# Substitutions in an antibody Fv against a PPOX class oxidoreductase

The target is a PPOX class F420-dependent oxidoreductase from a Chloroflexota bacterium: MATNGTLSAAEREFISAVRFGVLATIGHDGTPQQTVMWYDVRGDQIMMNTTADRIKRGNIQRDPRVSICIEEGYKYVTLRGVVAEIIDEPEAALNDILSLAVRYNPGTTPADHTQFLGQARQTLLIRIDRVLSNGLGG

The starting Fv, numbered sequentially along each chain, is: VH: EVQLVESGGGLVQPGGSLRLSCAASGFTFEYYPMSWVRQAPGKGLEWVSVINPNGNTNYADSVKGRFTISRHNSKNTLYLQMNSLRAEDTAVYYCARSAISLSVWGQGTTVTVSS VL: DIVMTQSPSFLSASVGDRVTITCRASQGSGGLVAWYQQKPGKAPKLLIYAASSLRSGVPSRFSGSGSGTEFTLTISSLQPEDFATYYCQQYDYSNKLTFGQGTKLEIK

In silico complex, binder last:
């Protein structure tokens, strides 16, 4: 049960559309590092998927605090939270990246995205602790 | 422990209806597609239907229009409503956690369609 | 619709043998093929997914290979507990799953 970071209806609608998220992680020296990511909304959490050897993965292991910015020009939603779970099971992580690939390429199926087979993928489940939005009319 | 338990099988006359249930535990049910797979006595496996987390469904041609898959995410339960049952629907019905493959299976529930 | 054809339908082999079961798809799907083992009275178990990826906990004597329309399950040194029926399955471009007809493996 989330007691913080509750999405309004307008905020949930905005981030549920197929948009890119800018994921910010905390680097070794405290410097923020940002990467454009696919994401999906899974209940009250944000799902992302990455490879095990990405520098953002090392940052998250060291410090799980993250921020995600999702925008359409002057409209935006910023999510502050933590990576609450990392799913390492290879089959589950593969299926998650395939589901993201289909989400971001409408009209395709997992069979269209077999470039991910054989990669060491990990799924990130991000708990939302705070929400800031602008320009959503609410 | 990840577990799937089917129930609701039994003897039914041709043209009748049954509703199967599958109780899931040990994983976050709402994140996964779920499938039904059946196996007629002495025969091979036949995929029946899938339901995705967002509610989208797909069916084998042999059951389309007669069977309806559904899920109740807060109850961790998958359903299969079977209508207009035929003798060829006689099988063990398995519930499975689905995606491009079927990673977790229940032990099955038996449906017998006979006069 | 996709048809998955396994060969052989029946195979008899000795403990220690190398065993190969093949599966041919009428139309390929980029390697989204899985292999299952089923023992009498039991639910199937997933062995191999994505053509060649071994599921965690499955003995390393099992391996999968293939691409396009032809796929192979190999057991490198047959053990007594490998007596079972084996199924291939493809996930196709229409989001449907299709199983092969099965291969019964008998020891001895």

All structures and binding outcomes here come from computation, and none has been measured.

Step 1. Heavy Y32K + light Y91G replaces two tyrosines. Heavy Y32, in CDR-H1, grazes target A92, while light Y91, in CDR-L3, rests against target P110. The pair is predicted to diminish binding greatly, and the complex cannot be placed with confidence. Aromatic rings stack well on proline, so glycine probably forfeits useful surface, although the lysine may be equally responsible. The starting Fv remains the working design.

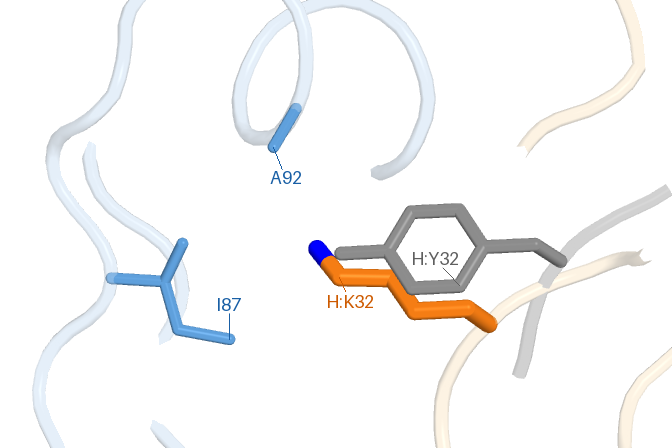
Heavy Y32K near target I87 and A92, with the old side chain gray, the new one orange and target residues blue. Here and below, any dashes link polar atoms that lie close in one sampled model; the discussion ignores those that don't recur across predictions.

Step 2. Light N95D puts a charge on a CDR-L3 position that lies against target T109. The result is a predicted loss. The aspartate finds no stable partner, and light Y93 takes over at T109. Heavy I100 also leaves target P110, and light L32 leaves target T114 and L117, which suggests that the cost lies in loosened packing nearby. The asparagine stays.

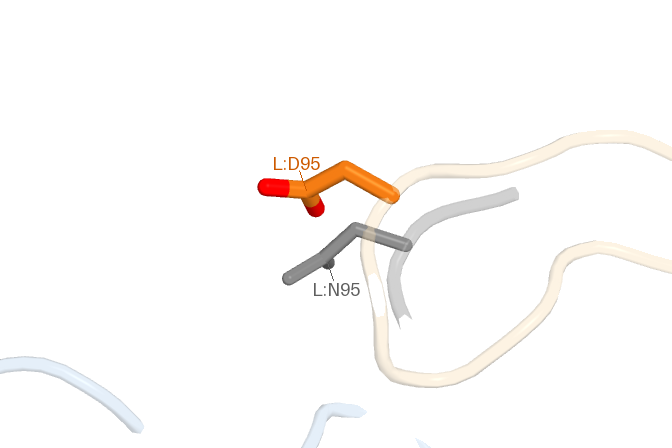
Light N95D, with the old binder laid onto the new pose and no target residue near enough to be drawn.

Step 3. Heavy P33Y enlarges a CDR-H1 residue that has no lasting contact with the target. This substitution is predicted to boost binding and enters the working design. The tyrosine lightly reaches target R42, N95, D96 and S99. Heavy P53 now meets target R42, heavy N54 hydrogen-bonds to the backbone of target V41, and heavy Y31 moves from R42 to target E85, while heavy I100 gives up target L98 and P110. The ring's own contacts are faint, so the benefit may come from reseating the heavy-chain loops.

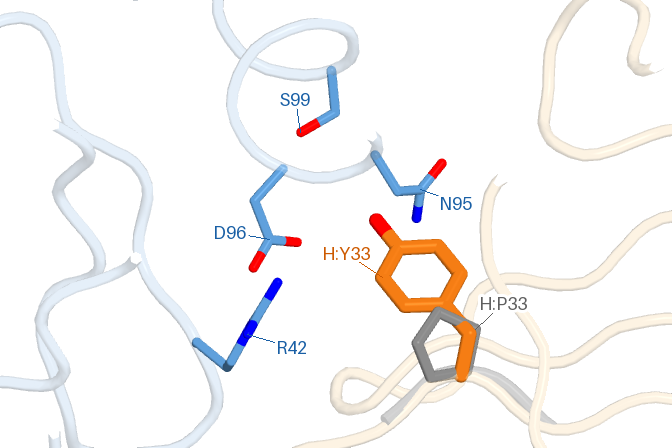
Heavy P33Y with target R42, N95, D96 and S99.

Step 4. Heavy Y31F + light Y93R alters both chains. Heavy Y31 covers target Q45, E85, I87 and L125, and light Y93 touches target T109. The combination is computed to be unfavorable and is set aside. F31 shifts toward target R42, bonding to it through the backbone, and R93 meets target A111 and forms a salt bridge with target D112. These gains apparently do not repay the lost contacts, including those of F31 with E85 and I87 and of heavy A99 with target E91 and N95. Neither substitution can be singled out.

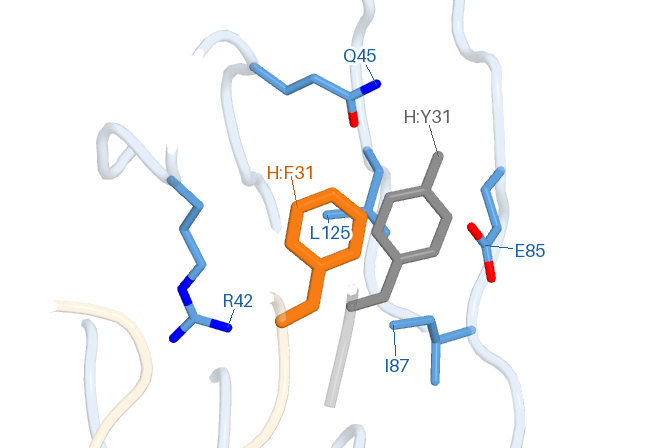
Heavy Y31F with target R42, Q45, E85, I87 and L125.

Step 5. Heavy A99Y places a ring in CDR-H3, where the alanine sits against target E91 and N95 on a helix. It is predicted to be harmless, with no clear gain, and is not adopted. The tyrosine spans target N95, S99 and P110, and heavy I100 regains target L98. Meanwhile, heavy Y31 slips off target E85 and heavy Y32 off target A92. There is evidently room for a large side chain, but the gains and losses seem to cancel.

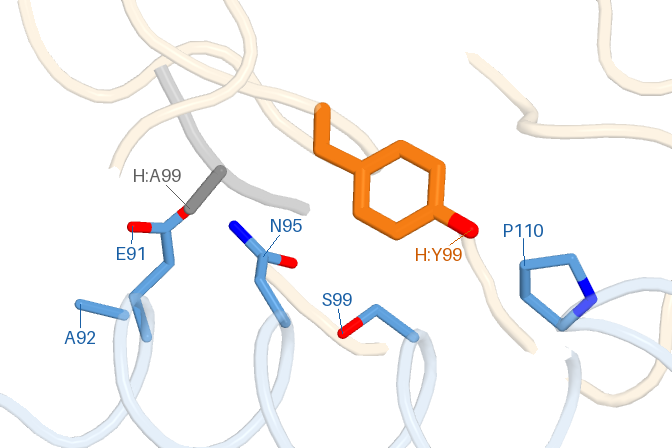
Heavy A99Y with target E91, A92, N95, S99 and P110.

Step 6. Heavy Y33P + S98E + A99E + I100V reverts position 33 and rewrites CDR-H3. Y33 brushes target R42, N95, D96 and S99, S98 has no stable contact, A99 lies against target E91 and N95, and I100 meets both of these and target L94. A large predicted loss follows, with no reliable pose, and all four are discarded. New glutamates beside target E91 plausibly repel it, though the shorter valine and the missing tyrosine could also contribute.

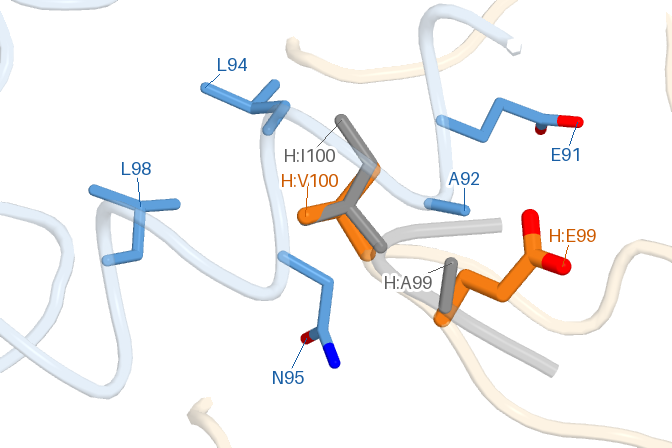
Heavy I100V and A99E with target E91, A92, L94, N95 and L98.

Step 7. Light Y49E + D92A changes a framework tyrosine that leans on target P90, E91 and L94, along with a CDR-L3 aspartate that has no steady partner. Together they are computed to be favorable, and both join the working design. E49 makes no lasting contact, and A92 only skims target P110. The notable gains are in the heavy chain, where T28 hydrogen-bonds to target E89, and Y31 hydrogen-bonds to target E85 and lies against E89. Removing the bulky ring may let CDR-H1 settle against these acids, but the two substitutions are not separated here.

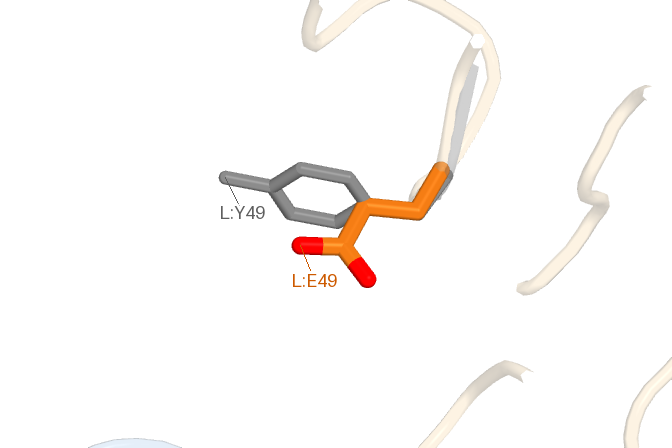
Light Y49E, with the old binder laid onto the new pose and no target residue within drawing range.

Step 8. Heavy Y32I + A99L and light G30L + L32T are made together. Heavy Y32 now hydrogen-bonds to target E89 and touches target A92, and heavy A99 meets target E91. In CDR-L1, G30 just reaches target A111 and T114, while L32 covers these and target P110 and L117. The set is predicted to be very harmful, yielding no dependable complex, and is dropped. Isoleucine cannot supply the hydroxyl, and threonine offers less nonpolar surface than leucine, so both sides of the interface may suffer.

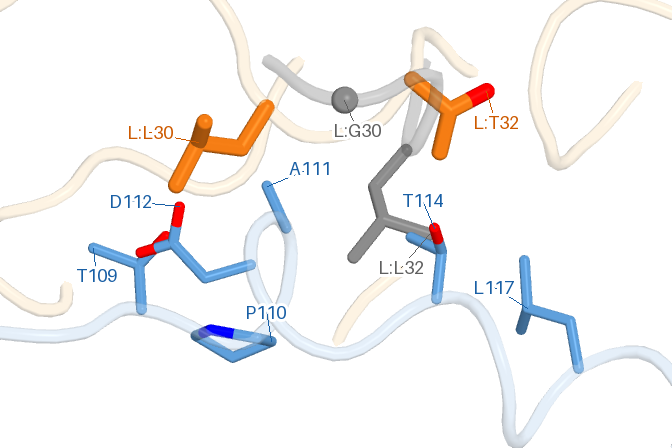
Light L32T and G30L, laid onto the earlier design's pose, with target T109, P110, A111, D112, T114 and L117.

Step 9. Heavy Y32M + Y33L + P53Q and light Y93T come next. The old residues contact target E89 and A92 (Y32), N95 (Y33), R42 (P53) and T109 (Y93). Predicted binding is essentially unchanged, so the working design stands. M32 lies against target E91 and A92 without the bond to E89, L33 scarcely reaches N95, and T93 still meets T109. Q53 keeps R42 and adds a hydrogen bond to target D96, which may offset the losses. In this combination, at least, the three tyrosines are replaceable.

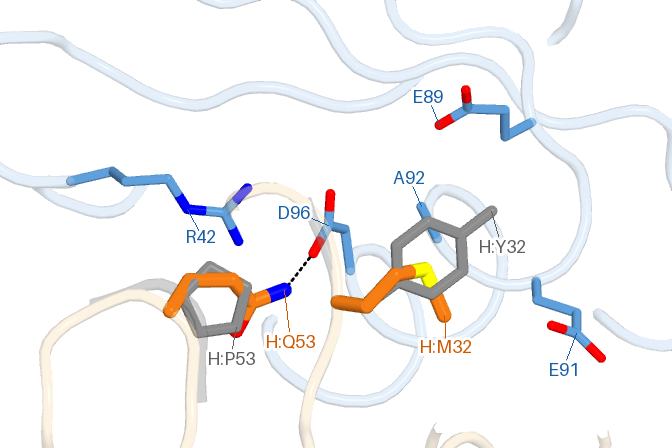
Heavy Y32M and P53Q with target R42, E89, E91, A92 and D96.

Step 10. Heavy Y31F, alone this time, removes the hydroxyl from a tyrosine that hydrogen-bonds to target E85 and rests on E85, I87 and E89. It is predicted to diminish binding sharply and is rejected. The ring still touches E85 and I87, but its hydrogen bond and its contact with E89 are gone, as is the bond from heavy T28 to E89. The hydroxyl probably anchors CDR-H1 along this acidic edge, which a ring alone cannot do.

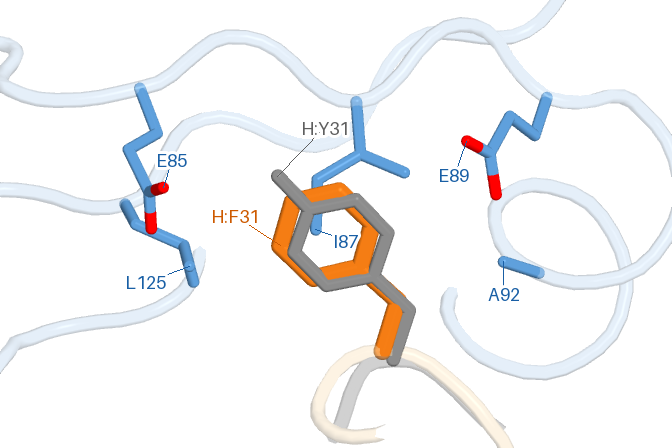
Heavy Y31F with target E85, I87, E89, A92 and L125.

Step 11. Heavy Y31D + Y33P + S103A is combined with light K96T. Heavy Y31 holds target E85, I87 and E89, Y33 touches target N95, and S103 hydrogen-bonds to target E91. Light K96 has no persistent contact. The variant is computed to be strongly unfavorable, gives no trustworthy pose and is not kept. An aspartate between two target glutamates is a likely cause, and alanine cannot maintain the serine's bond.

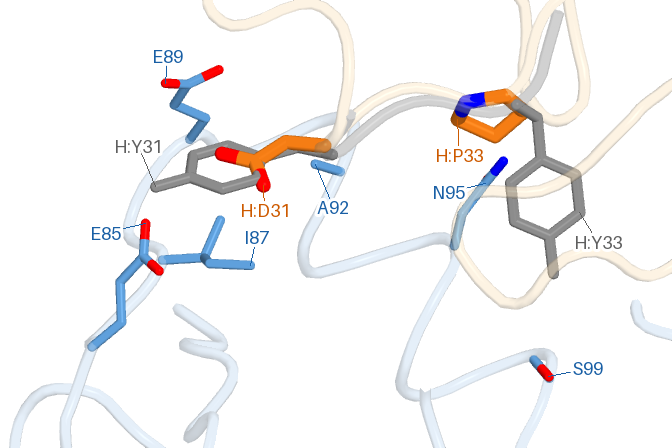
Heavy Y31D and Y33P, laid onto the earlier design's pose, with target E85, I87, E89, A92, N95 and S99.

Step 12. Heavy A99Y + light E49Y enlarges the alanine beside target E91 and restores the framework tyrosine in place of a glutamate with no steady contact. This pairing brings a predicted loss and is abandoned. The pose shifts: light Y49 returns to target P90, E91 and L94, while heavy Y99 only grazes target N95, S99 and P110. Heavy Y31 loses target E85, heavy T28 trades target E89 for E85, and heavy E30 approaches the like charge of target D44. This fits the idea that a ring at light 49 draws CDR-H1 out of position, without isolating that effect.

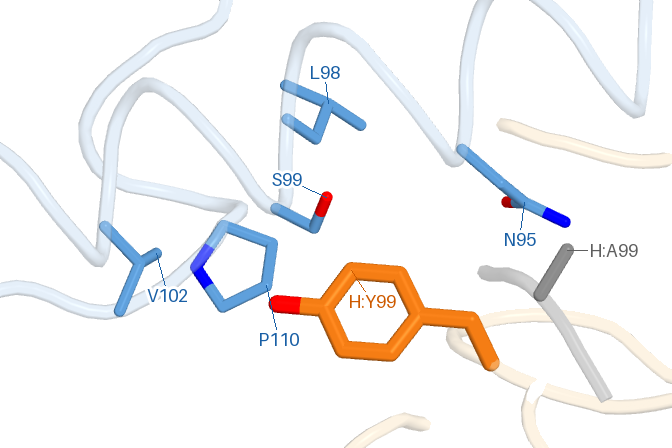
Heavy A99Y, with the old binder laid onto the new pose, beside target N95, L98, S99, V102 and P110.

Step 13. Heavy Y31D + Y33P repeats part of step 11, removing the tyrosine at target E85, I87 and E89 and the one at target N95. Again there is a large predicted loss with no credible pose, and the working design is retained. The other two substitutions of step 11 are therefore not needed for the collapse. Since the starting Fv tolerates P33, suspicion falls mainly on D31, which replaces a hydrogen-bond donor with a repelling charge.

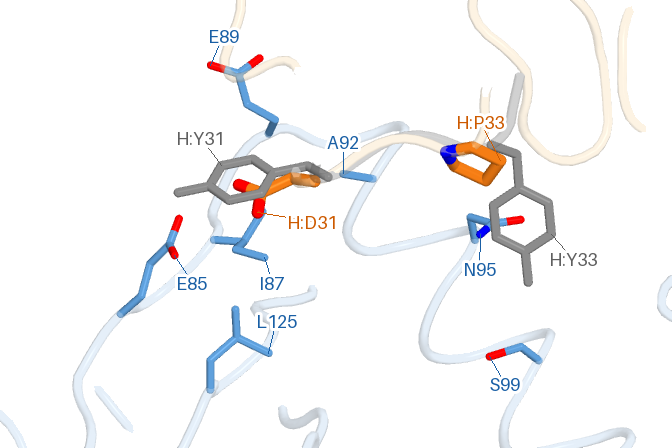
Heavy Y31D and Y33P with target E85, I87, E89, A92, N95, S99 and L125.

Step 14. Heavy E30R + A99Y accompanies light Y91F + N95D. Heavy E30 sits near the like-charged target E85, heavy A99 touches target E91, light Y91 rests on target P110, and light N95 no longer has a stable contact. The set is predicted to be helpful and becomes the working design. R30 forms a salt bridge with E85, Y99 lies against target N95 and P110, F91 keeps P110, and D95 stays unengaged. Heavy S98 gains a hydrogen bond to E91, although light R55 loses its salt bridge there. Turning repulsion into attraction at heavy 30 is an appealing explanation, since A99Y and N95D each brought no gain alone in earlier backgrounds, but the credit belongs to the group.

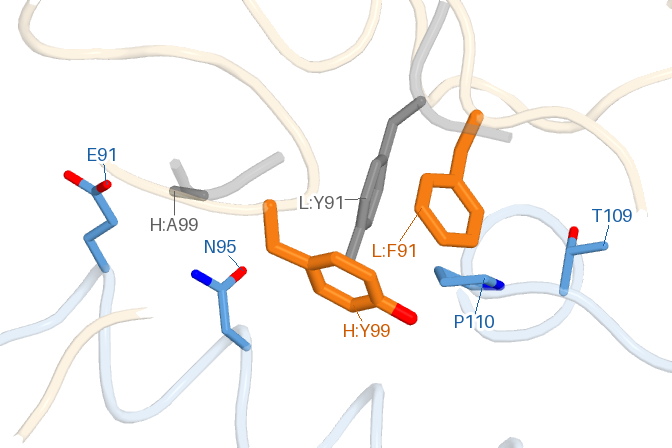
Heavy A99Y and light Y91F with target E91, N95, T109 and P110.

The best design overall carries heavy E30R + P33Y + A99Y and light Y49E + Y91F + D92A + N95D. It has a confidently modelled interface and a large predicted gain over the start.

Its sequence is: VH: EVQLVESGGGLVQPGGSLRLSCAASGFTFRYYYMSWVRQAPGKGLEWVSVINPNGNTNYADSVKGRFTISRHNSKNTLYLQMNSLRAEDTAVYYCARSYISLSVWGQGTTVTVSS VL: DIVMTQSPSFLSASVGDRVTITCRASQGSGGLVAWYQQKPGKAPKLLIEAASSLRSGVPSRFSGSGSGTEFTLTISSLQPEDFATYYCQQFAYSDKLTFGQGTKLEIK

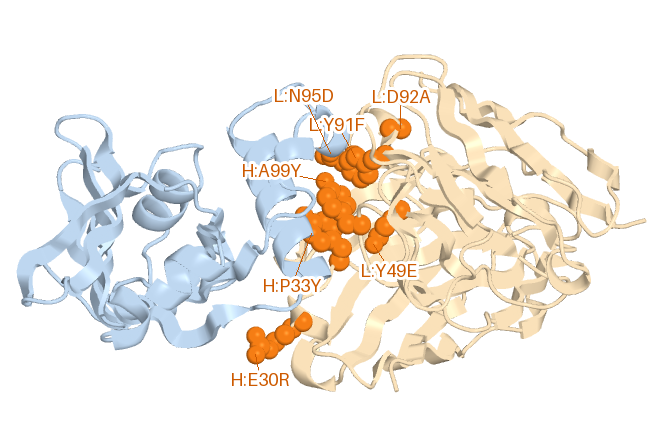
The whole final complex, with the target pale blue, the binder pale orange and side chains that differ from the start as orange spheres.

For this target, the predictions favor hydrogen-bond donors and positive charge facing E85, E89 and E91. Tyrosine at heavy 31 has the clearest support, with its hydroxyl on target E85 and its ring over I87. Heavy T28, R30 and Y32 complete that edge, while heavy R97, S98 and S103 engage target E91. Tyrosine at heavy 33 suits target N95 and S99, and heavy P53 and N54 meet the strand at target R42. Around target L98, P110 and L117, the favored design uses nonpolar or aromatic side chains: heavy Y99 and I100, and light L32 and F91. The predictions argue against losing the heavy 31 hydroxyl and, less firmly because these changes came in groups, against acids at heavy 30, 31, 98 or 99, small residues at light 32 or 91, and a return to tyrosine at light 49.